# Tuning a minibinder against a DUF6362 protein

The starting design is a helical minibinder of 83 residues that rests mainly through its first and third helices on the DUF6362 domain-containing protein of Lentibacter algarum.

Target sequence: MGDEWTRATVADRLDLAADVMRSMPPVRPQGYVSAWPEYVSTFADQVGQEPRMKKPLPSPRMITQADEAMLWLRWVDKDIGEILWARANRKAWKGICWAHGVSRATASRRHEYGLAVVVWRLNGRTVPRKRSMDYVIQRTA

Starting binder: SKKKKTKKEKEEEEFLKAVERLYGFMLQGTGVKSDSGKPLNEIEDEEEFKKALKKFNDEGNPILEILEELKKSYKKHVEEQEQ

Folding the sequences together gives this model.
Amino acid sequence: MGDEWTRATVADRLDLAADVMRSMPPVRPQGYVSAWPEYVSTFADQVGQEPRMKKPLPSPRMITQADEAMLWLRWVDKDIGEILWARANRKAWKGICWAHGVSRATASRRHEYGLAVVVWRLNGRTVPRKRSMDYVIQRTA
Amino acid sequence: SKKKKTKKEKEEEEFLKAVERLYGFMLQGTGVKSDSGKPLNEIEDEEEFKKALKKFNDEGNPILEILEELKKSYKKHVEEQEQ
């Protein structure tokens, strides 16, 4: 149970990272909007809303796990990493397909491939460059 | 002339670097860059990164205050677990 990574557990850690980043103390750029839609939640200054609710900061362990997961995104191609991160932030497939210019089926396959690449790397395996995405996905476990 | 760091000090430094990387990522796309033109999340040199954070802070983003708040929270958490 505890030592083996799967696509599901990698996805869970990316979800955790997204949650951690939403819970971090807000950045207040002068007049700038964050590039991350989910970070708009700092909009405690939105339209007369009271200051941000008093929430405990994420634990050091959660912050460390989020940092680790964000580093995994460097192991995949940029466009794939963007898809992984968008899904971790619960962005709808329609928006992802539009942003990347691909079909739902292609976006979904790239998402699964990205998770698989991370799993391969975490389990100490080398991702074969001459094999299909489906091969890498099917051989993850 | 560096003094030897304890395990506790090394772990705190690693935590603070993790926090800095997360904020570098969150600030991606704000247009703020180092003197060498790198966005915060791409700076690997410690001195270059510290200069970029100070510049960002001086331009009105309280990033250094946020880092100090998280450092204090980390120290409190560590002390509670050592008891």

Every structure is modelled, and every verdict on binding comes from a calculation on the predicted interface, not from a measurement.

Residues belong to the binder unless marked as the target's. On helix 1, Arg21 forms a salt bridge with target Asp67, Phe25 lies against target Met21, Met70 and Trp85, and Tyr23 hydrogen-bonds to the backbone of target Pro25. Leu27, Phe56 and Asn61 gather around target Val27. On helix 3, Ile66 and Leu70 meet target Pro25, while Tyr74 and His77 cover target Pro60.

## Trial 1

Problem: What does p.Glu59Leu/p.Ile66Val/p.Tyr74Lys do to the starting design?

Solution: The calculation strongly disfavors it. Originally, Glu59 on helix 2 grazes target Gln30, while Ile66 and Tyr74 rest on target Pro25 and Pro60, respectively. The variant has no reliable placement. Reduced nonpolar cover for those prolines may be responsible, but the mutations cannot be separated.

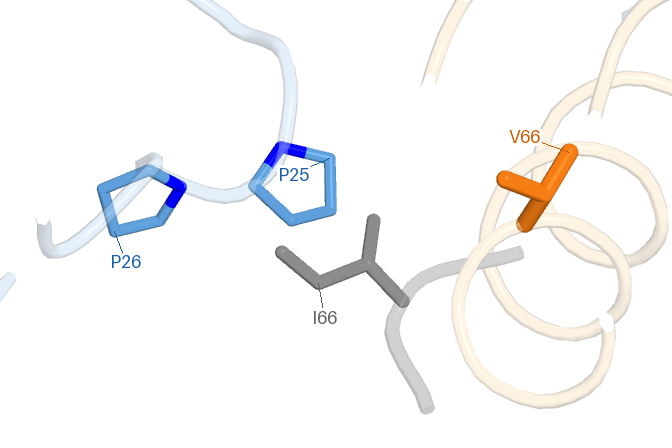
The site of p.Ile66Val with target Pro25 and Pro26, showing the old side chain in gray, the new one in orange and target residues in blue. Dashes in these pictures mark polar contacts in a single prediction; some don't hold up in repeat predictions, and the text doesn't count them.

## Trial 2

Problem: How does p.Arg21Gln/p.Phe56Trp/p.Gly60Asn compare with the start?

Solution: Its predicted effect is strongly negative, and its docking is uncertain. Neutral glutamine cannot keep the salt bridge to target Asp67, tryptophan adds bulk where Phe56 meets target Val27, and asparagine replaces a flexible loop glycine near target Gln30. Any of these could contribute.

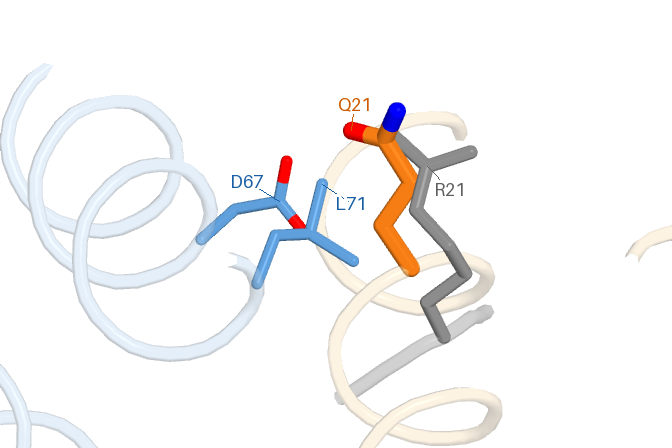
The p.Arg21Gln mutation with target Asp67 and Leu71.

## Trial 3

Problem: What happens with p.Leu27Gly alone?

Solution: It is heavily disfavored, and the model finds no dependable arrangement for the complex. Leu27 on helix 1 normally presses against target Val27. Glycine removes that hydrophobic side chain and tends to loosen helices, so the cost may involve both packing and local structure.

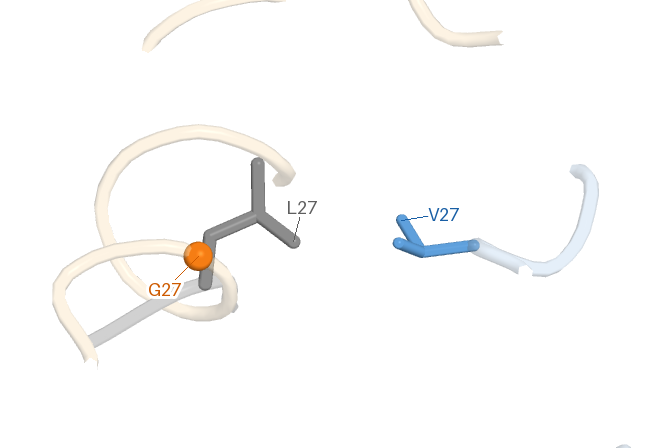
The p.Leu27Gly mutation beside target Val27.

## Trial 4

Problem: How does the starting design respond to p.Tyr74Leu?

Solution: The predicted effect is large and negative. Tyr74 lies against target Pro60, whereas the leucine variant cannot be placed with confidence. Aromatic rings stack well on proline, and this isolated mutation suggests that hydrophobicity alone is not enough here.

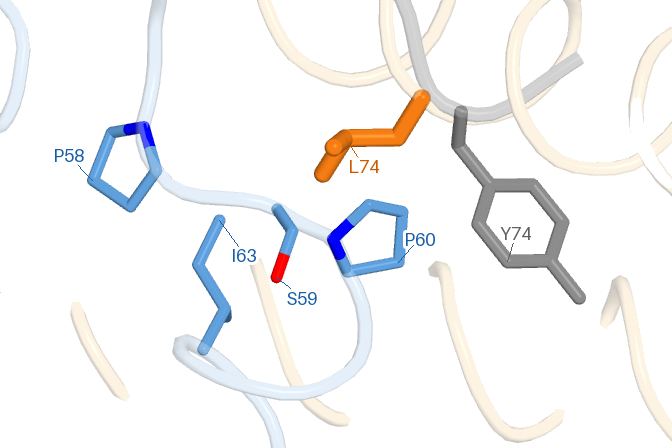
The p.Tyr74Leu mutation with target Pro58, Ser59, Pro60 and Ile63.

## Trial 5

Problem: What comes of p.Asn61Tyr/p.Leu70Met/p.Lys75Arg?

Solution: The calculation favors it, and all three mutations carry forward in the best design so far. In the loop, Tyr61 keeps asparagine's contact with target Val27 and also reaches target Arg28. Flexible Met70 retains target Pro25 and Leu57 and adds target Met24. Position 75 has no lasting contact either way. Broader packing plausibly explains the gain, though no mutation can claim it alone.

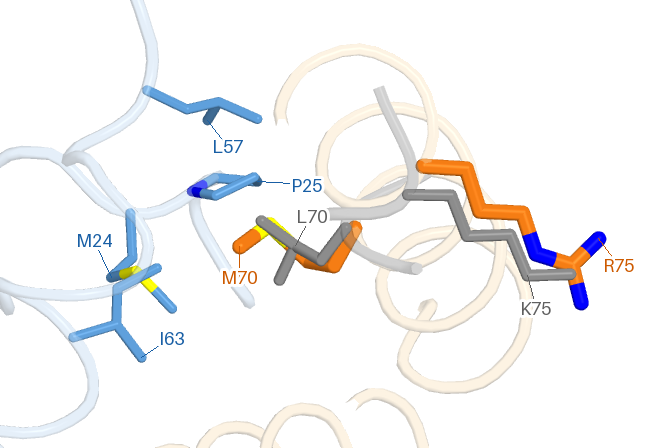
The p.Leu70Met/p.Lys75Arg mutations with target Met24, Pro25, Leu57 and Ile63.

## Trial 6

Problem: On this new background, what does p.Tyr23Gln/p.Glu69Lys/p.Ser73Asn do?

Solution: It is strongly disfavored and yields no trustworthy pose. Tyr23 combines its hydrogen bond with packing against target Met24 and Val27. On helix 3, Glu69 has no stable contact and Ser73 only brushes target Leu57. Losing the ring is therefore the likeliest cause, although it is not tested separately.

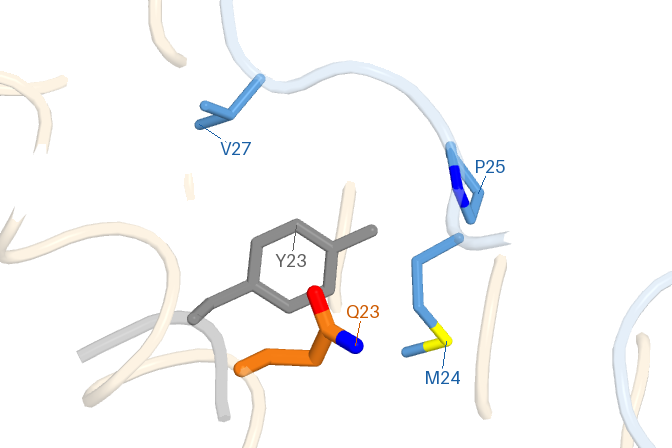
The p.Tyr23Gln mutation with target Met24, Pro25 and Val27.

## Trial 7

Problem: How do the loop mutations p.Gly31Tyr/p.Tyr61Trp fare?

Solution: Their predicted effect is negative. Trp61 keeps tyrosine's contacts with target Val27 and Arg28 and adds target Pro29, while position 31 has no persistent partner before or after. The contacts do not explain the decline.

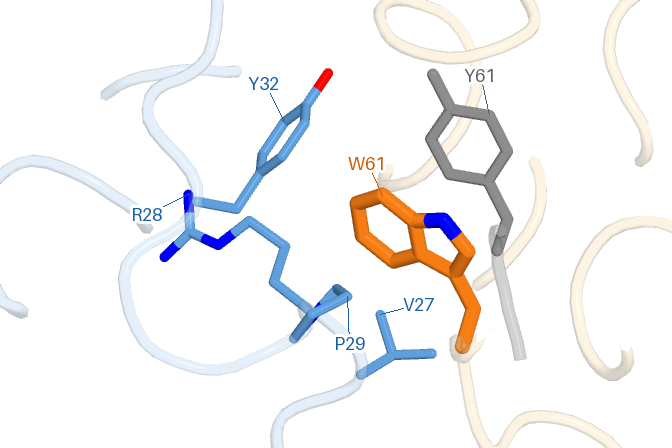
The p.Tyr61Trp mutation with target Val27, Arg28, Pro29 and Tyr32.

## Trial 8

Problem: What follows from p.Gly60Ile?

Solution: The calculation disfavors it by a wide margin. Gly60 skims target Val27 and Pro29, but isoleucine holds no contact. The binder shifts, separating Phe25 from target Met21 and Trp85, and its own Met70 from target Pro25. A branched side chain may restrict the loop's shape, with consequences across the interface.

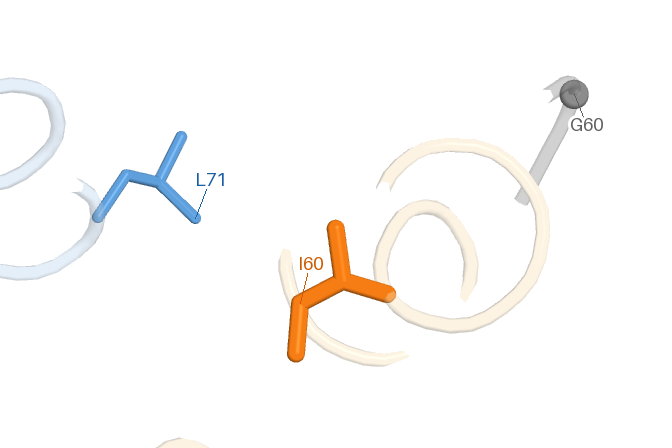
The p.Gly60Ile mutation, with target Leu71 drawn.

## Trial 9

Problem: What is the effect of p.Arg21His/p.Tyr23Phe/p.Tyr61Trp?

Solution: It is negative in the prediction. His21 touches target Asp67 without the salt bridge. Phe23 keeps the ring packing but, lacking a hydroxyl, loses the hydrogen bond to target Pro25. Phe25 also leaves target Met21 and Trp85. Gains, including Trp61 against target Pro29 and a backbone hydrogen bond between Gly60 and target Gln30, apparently do not compensate.

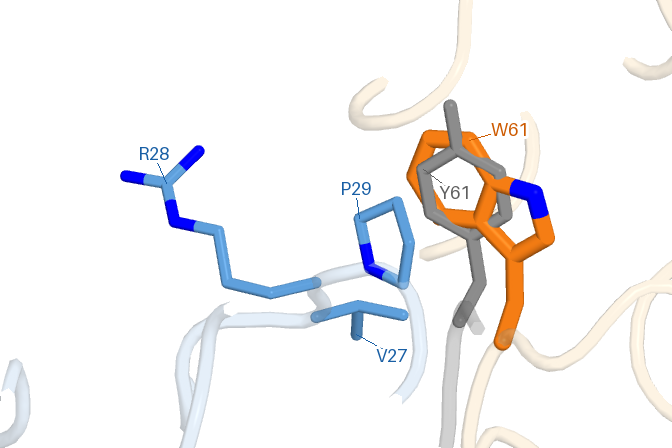
The p.Tyr61Trp mutation with target Val27, Arg28 and Pro29.

## Trial 10

Problem: How does p.Phe49Met, on helix 2, turn out?

Solution: It is favored by the calculation and joins the best design so far. Neither side chain makes sustained contact with the target, but elsewhere loop residue Asn41 gains a backbone hydrogen bond to target Arg74. The benefit may be indirect, perhaps through repacking within the binder.

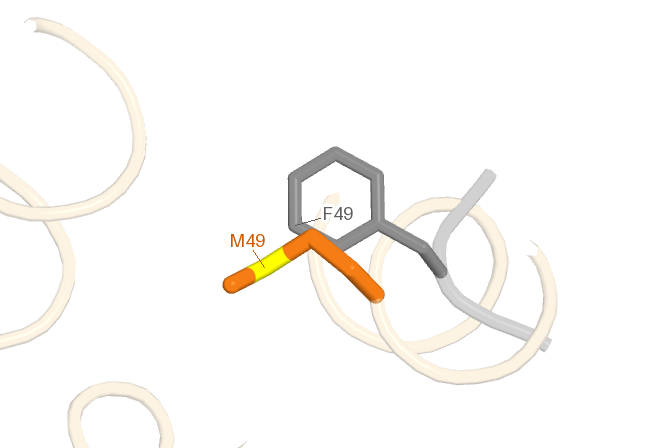
The p.Phe49Met mutation, with no target residue near enough to draw.

## Trial 11

Problem: What does the calculation make of p.Tyr23Asn/p.Ile63Gly?

Solution: It strongly disfavors the pair and gives no convincing placement. Asparagine is probably too small and polar to replace tyrosine against target Met24 and Val27. Binder Ile63 only grazes target Val27, but glycine there could weaken helix 3, so the cause remains ambiguous.

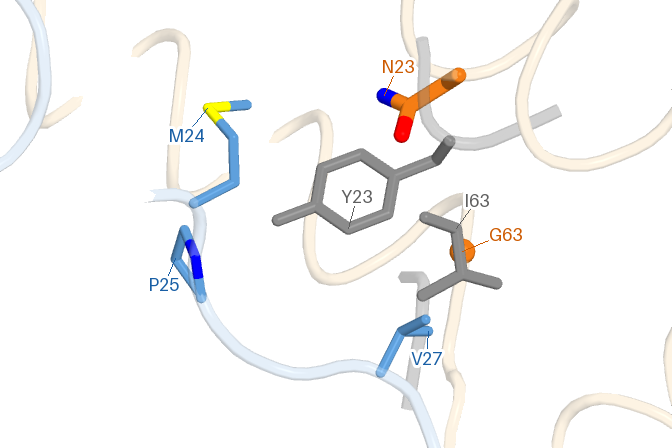
The p.Tyr23Asn/p.Ile63Gly mutations with target Met24, Pro25 and Val27.

## Trial 12

Problem: Where does p.Glu20Ile/p.Ser73Tyr lead?

Solution: The predicted effect is positive, and both mutations are kept. Where serine merely brushes target Leu57, Tyr73 lies against target Leu57, Pro58 and Pro60 and hydrogen-bonds to the backbone of the first two. Binder Met70 gives up its contact with target Leu57. Position 20 on helix 1 has no regular partner either way, so tyrosine is the likelier contributor, though this is not isolated.

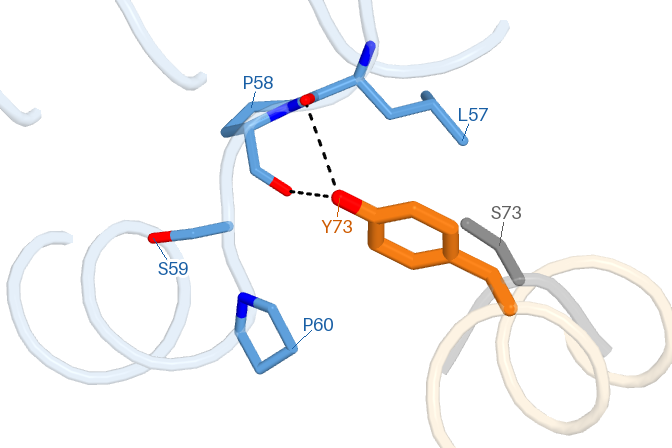
The p.Ser73Tyr mutation with target Leu57, Pro58, Ser59 and Pro60.

## Trial 13

Problem: What results from p.Ile66Gly/p.Tyr74Met/p.His77Asn, all on helix 3?

Solution: The set is heavily disfavored. Ile66 covers target Pro25 and Val27, whereas glycine scarcely reaches the proline. Met74 and Asn77 still meet target Pro60, but Tyr73 loses that contact and its hydrogen bond to target Pro58. Although Val19 and Leu22 gain packing, helix 3 seems less well seated.

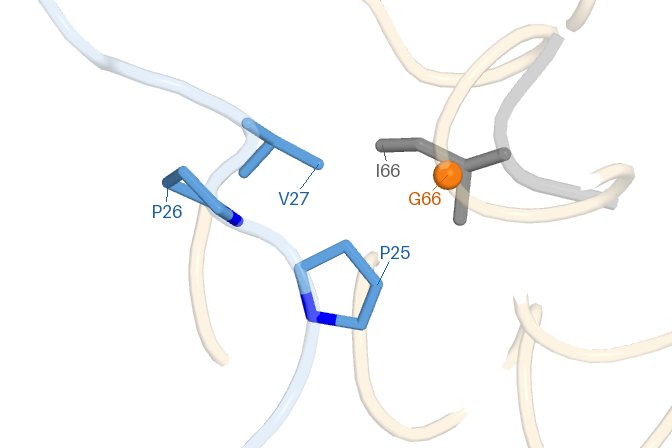
The p.Ile66Gly mutation with target Pro25, Pro26 and Val27.

## Trial 14

Problem: How does p.Glu42Leu/p.Tyr61Arg/p.His77Ala compare with the best design so far?

Solution: The calculation disfavors it. Tyr61 by now rests on target Arg28 and Pro29, and arginine holds neither, possibly through charge repulsion. Loop position 42 still skims target Arg74, and Ala77 still meets target Pro60. Amid other rearrangements, Leu27 and Pro62 leave target Val27 and Asn41 loses its hydrogen bond, so the cost may be shared.

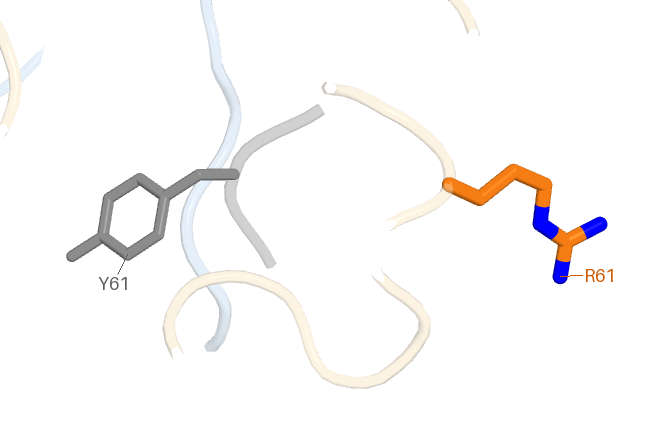
The p.Tyr61Arg mutation, with no target residue within drawing range.

## Trial 15

Problem: What happens with p.Met26Lys/p.Tyr61Glu?

Solution: The predicted effect is strongly negative, and the binder moves on the target. On helix 1, Lys26 stays against target Met21 and hydrogen-bonds to its backbone, while a backbone hydrogen bond to target Ser34 replaces the one to target Arg28. Glu61 loses tyrosine's packing. Charged groups may suit these sites poorly despite the new bonds.

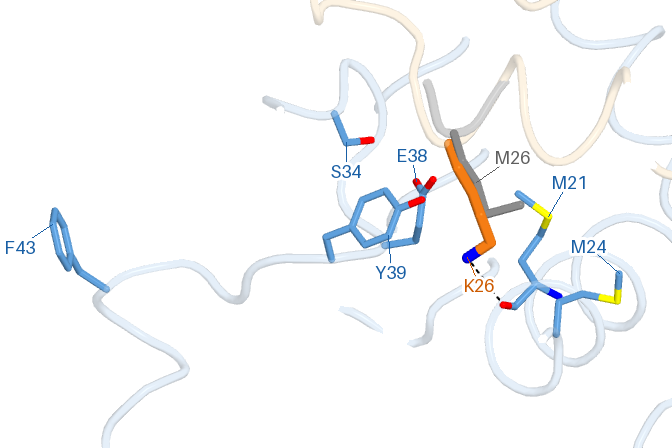
The p.Met26Lys mutation with target Met21, Met24, Ser34, Glu38, Tyr39 and Phe43.

## Trial 16

Problem: How does p.Val19His/p.Arg21Lys/p.Tyr74Ile fare?

Solution: It is sharply disfavored, with no reliable docking. Histidine adds polar bulk where Val19 lightly touches target Met24 and Ile63. Lysine keeps the charge facing target Asp67 but lacks arginine's forked tip, and isoleucine removes the ring beside target Pro60. That last change echoes trial 4, though all three could matter.

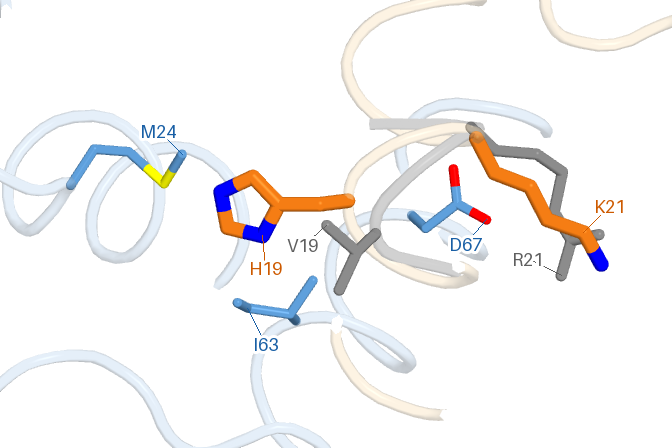
The p.Val19His/p.Arg21Lys mutations with target Met24, Ile63 and Asp67.

## Trial 17

Problem: What does p.Thr30Asp/p.Ile66Leu/p.Tyr74Leu bring?

Solution: Its predicted effect is large and negative. Loop position 30 trades a glancing contact with target Arg28 for packing and a hydrogen bond with target Ser34, and both leucines keep their predecessors' partners. Phe25, however, loses target Met21 and Trp85. That loss or the missing ring at position 74 may outweigh the new bond.

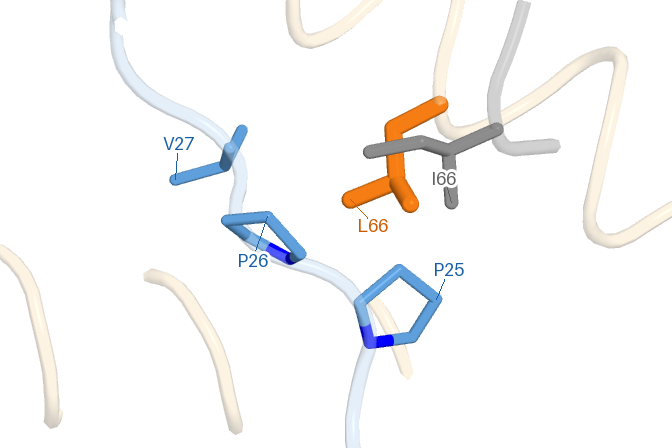
The p.Ile66Leu mutation with target Pro25, Pro26 and Val27.

## Trial 18

Problem: What is the outcome of p.Phe25Gly/p.Tyr73Leu?

Solution: The calculation strongly disfavors it and cannot settle on a pose. Glycine removes the ring nestled among target Met21, Tyr39, Met70 and Trp85, and leucine's side chain cannot hydrogen-bond to target Leu57 and Pro58. Both helices probably lose an anchor.

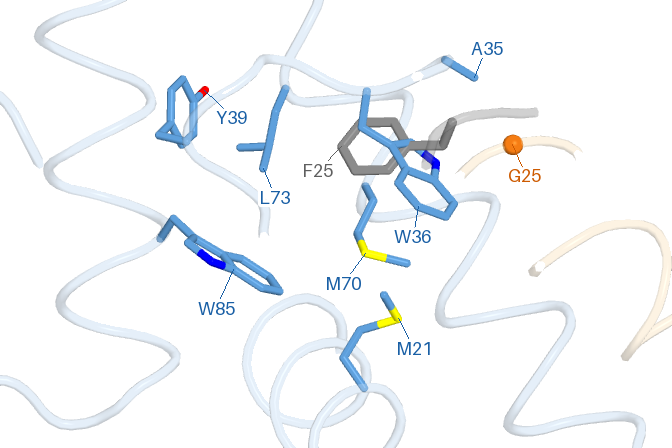
The p.Phe25Gly mutation with target residues including Met21, Tyr39, Met70 and Trp85.

## What this target wants

The best design overall comes from trial 12 and is strongly favored over the start by the calculation. It carries p.Glu20Ile/p.Phe49Met/p.Asn61Tyr/p.Leu70Met/p.Ser73Tyr/p.Lys75Arg, and its interface is predicted with confidence.

Final binder: SKKKKTKKEKEEEEFLKAVIRLYGFMLQGTGVKSDSGKPLNEIEDEEEMKKALKKFNDEGYPILEILEEMKKYYRKHVEEQEQ

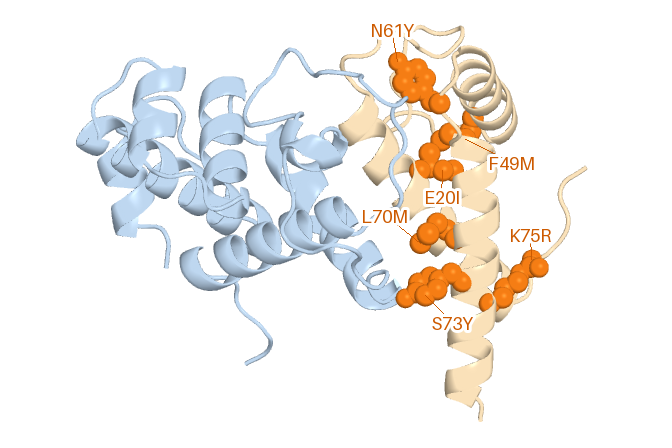
The final complex, with the target pale blue, the binder pale orange and side chains that differ from the start as orange spheres.

On helix 1, the predictions favor a hydrophobic face with well-placed polar groups: Phe25 in the patch around target Trp85, Met26 on target Met21, Leu27 on target Val27, Tyr23 bonded to the backbone of target Pro25, and Arg21 paired with target Asp67. Phe15, Ala18 and Leu22 also line the interface but are never varied.

Around the target's prolines, they favor rings and nonpolar bulk: Tyr61 by target Pro29, Ile66 and Met70 over target Pro25, and Tyr73 and Tyr74 at target Pro60. Away from the interface, they prefer methionine to phenylalanine at position 49.

Single mutations argue against glycine at binder position 27, isoleucine at 60 and leucine at 74. With less certainty, because the mutations come in groups, the predictions also disfavor charges at 26 and 61, tryptophan at 61, and removing the rings at 23, 25 and 73. Added contacts tend to be favored only when the existing anchors stay in place.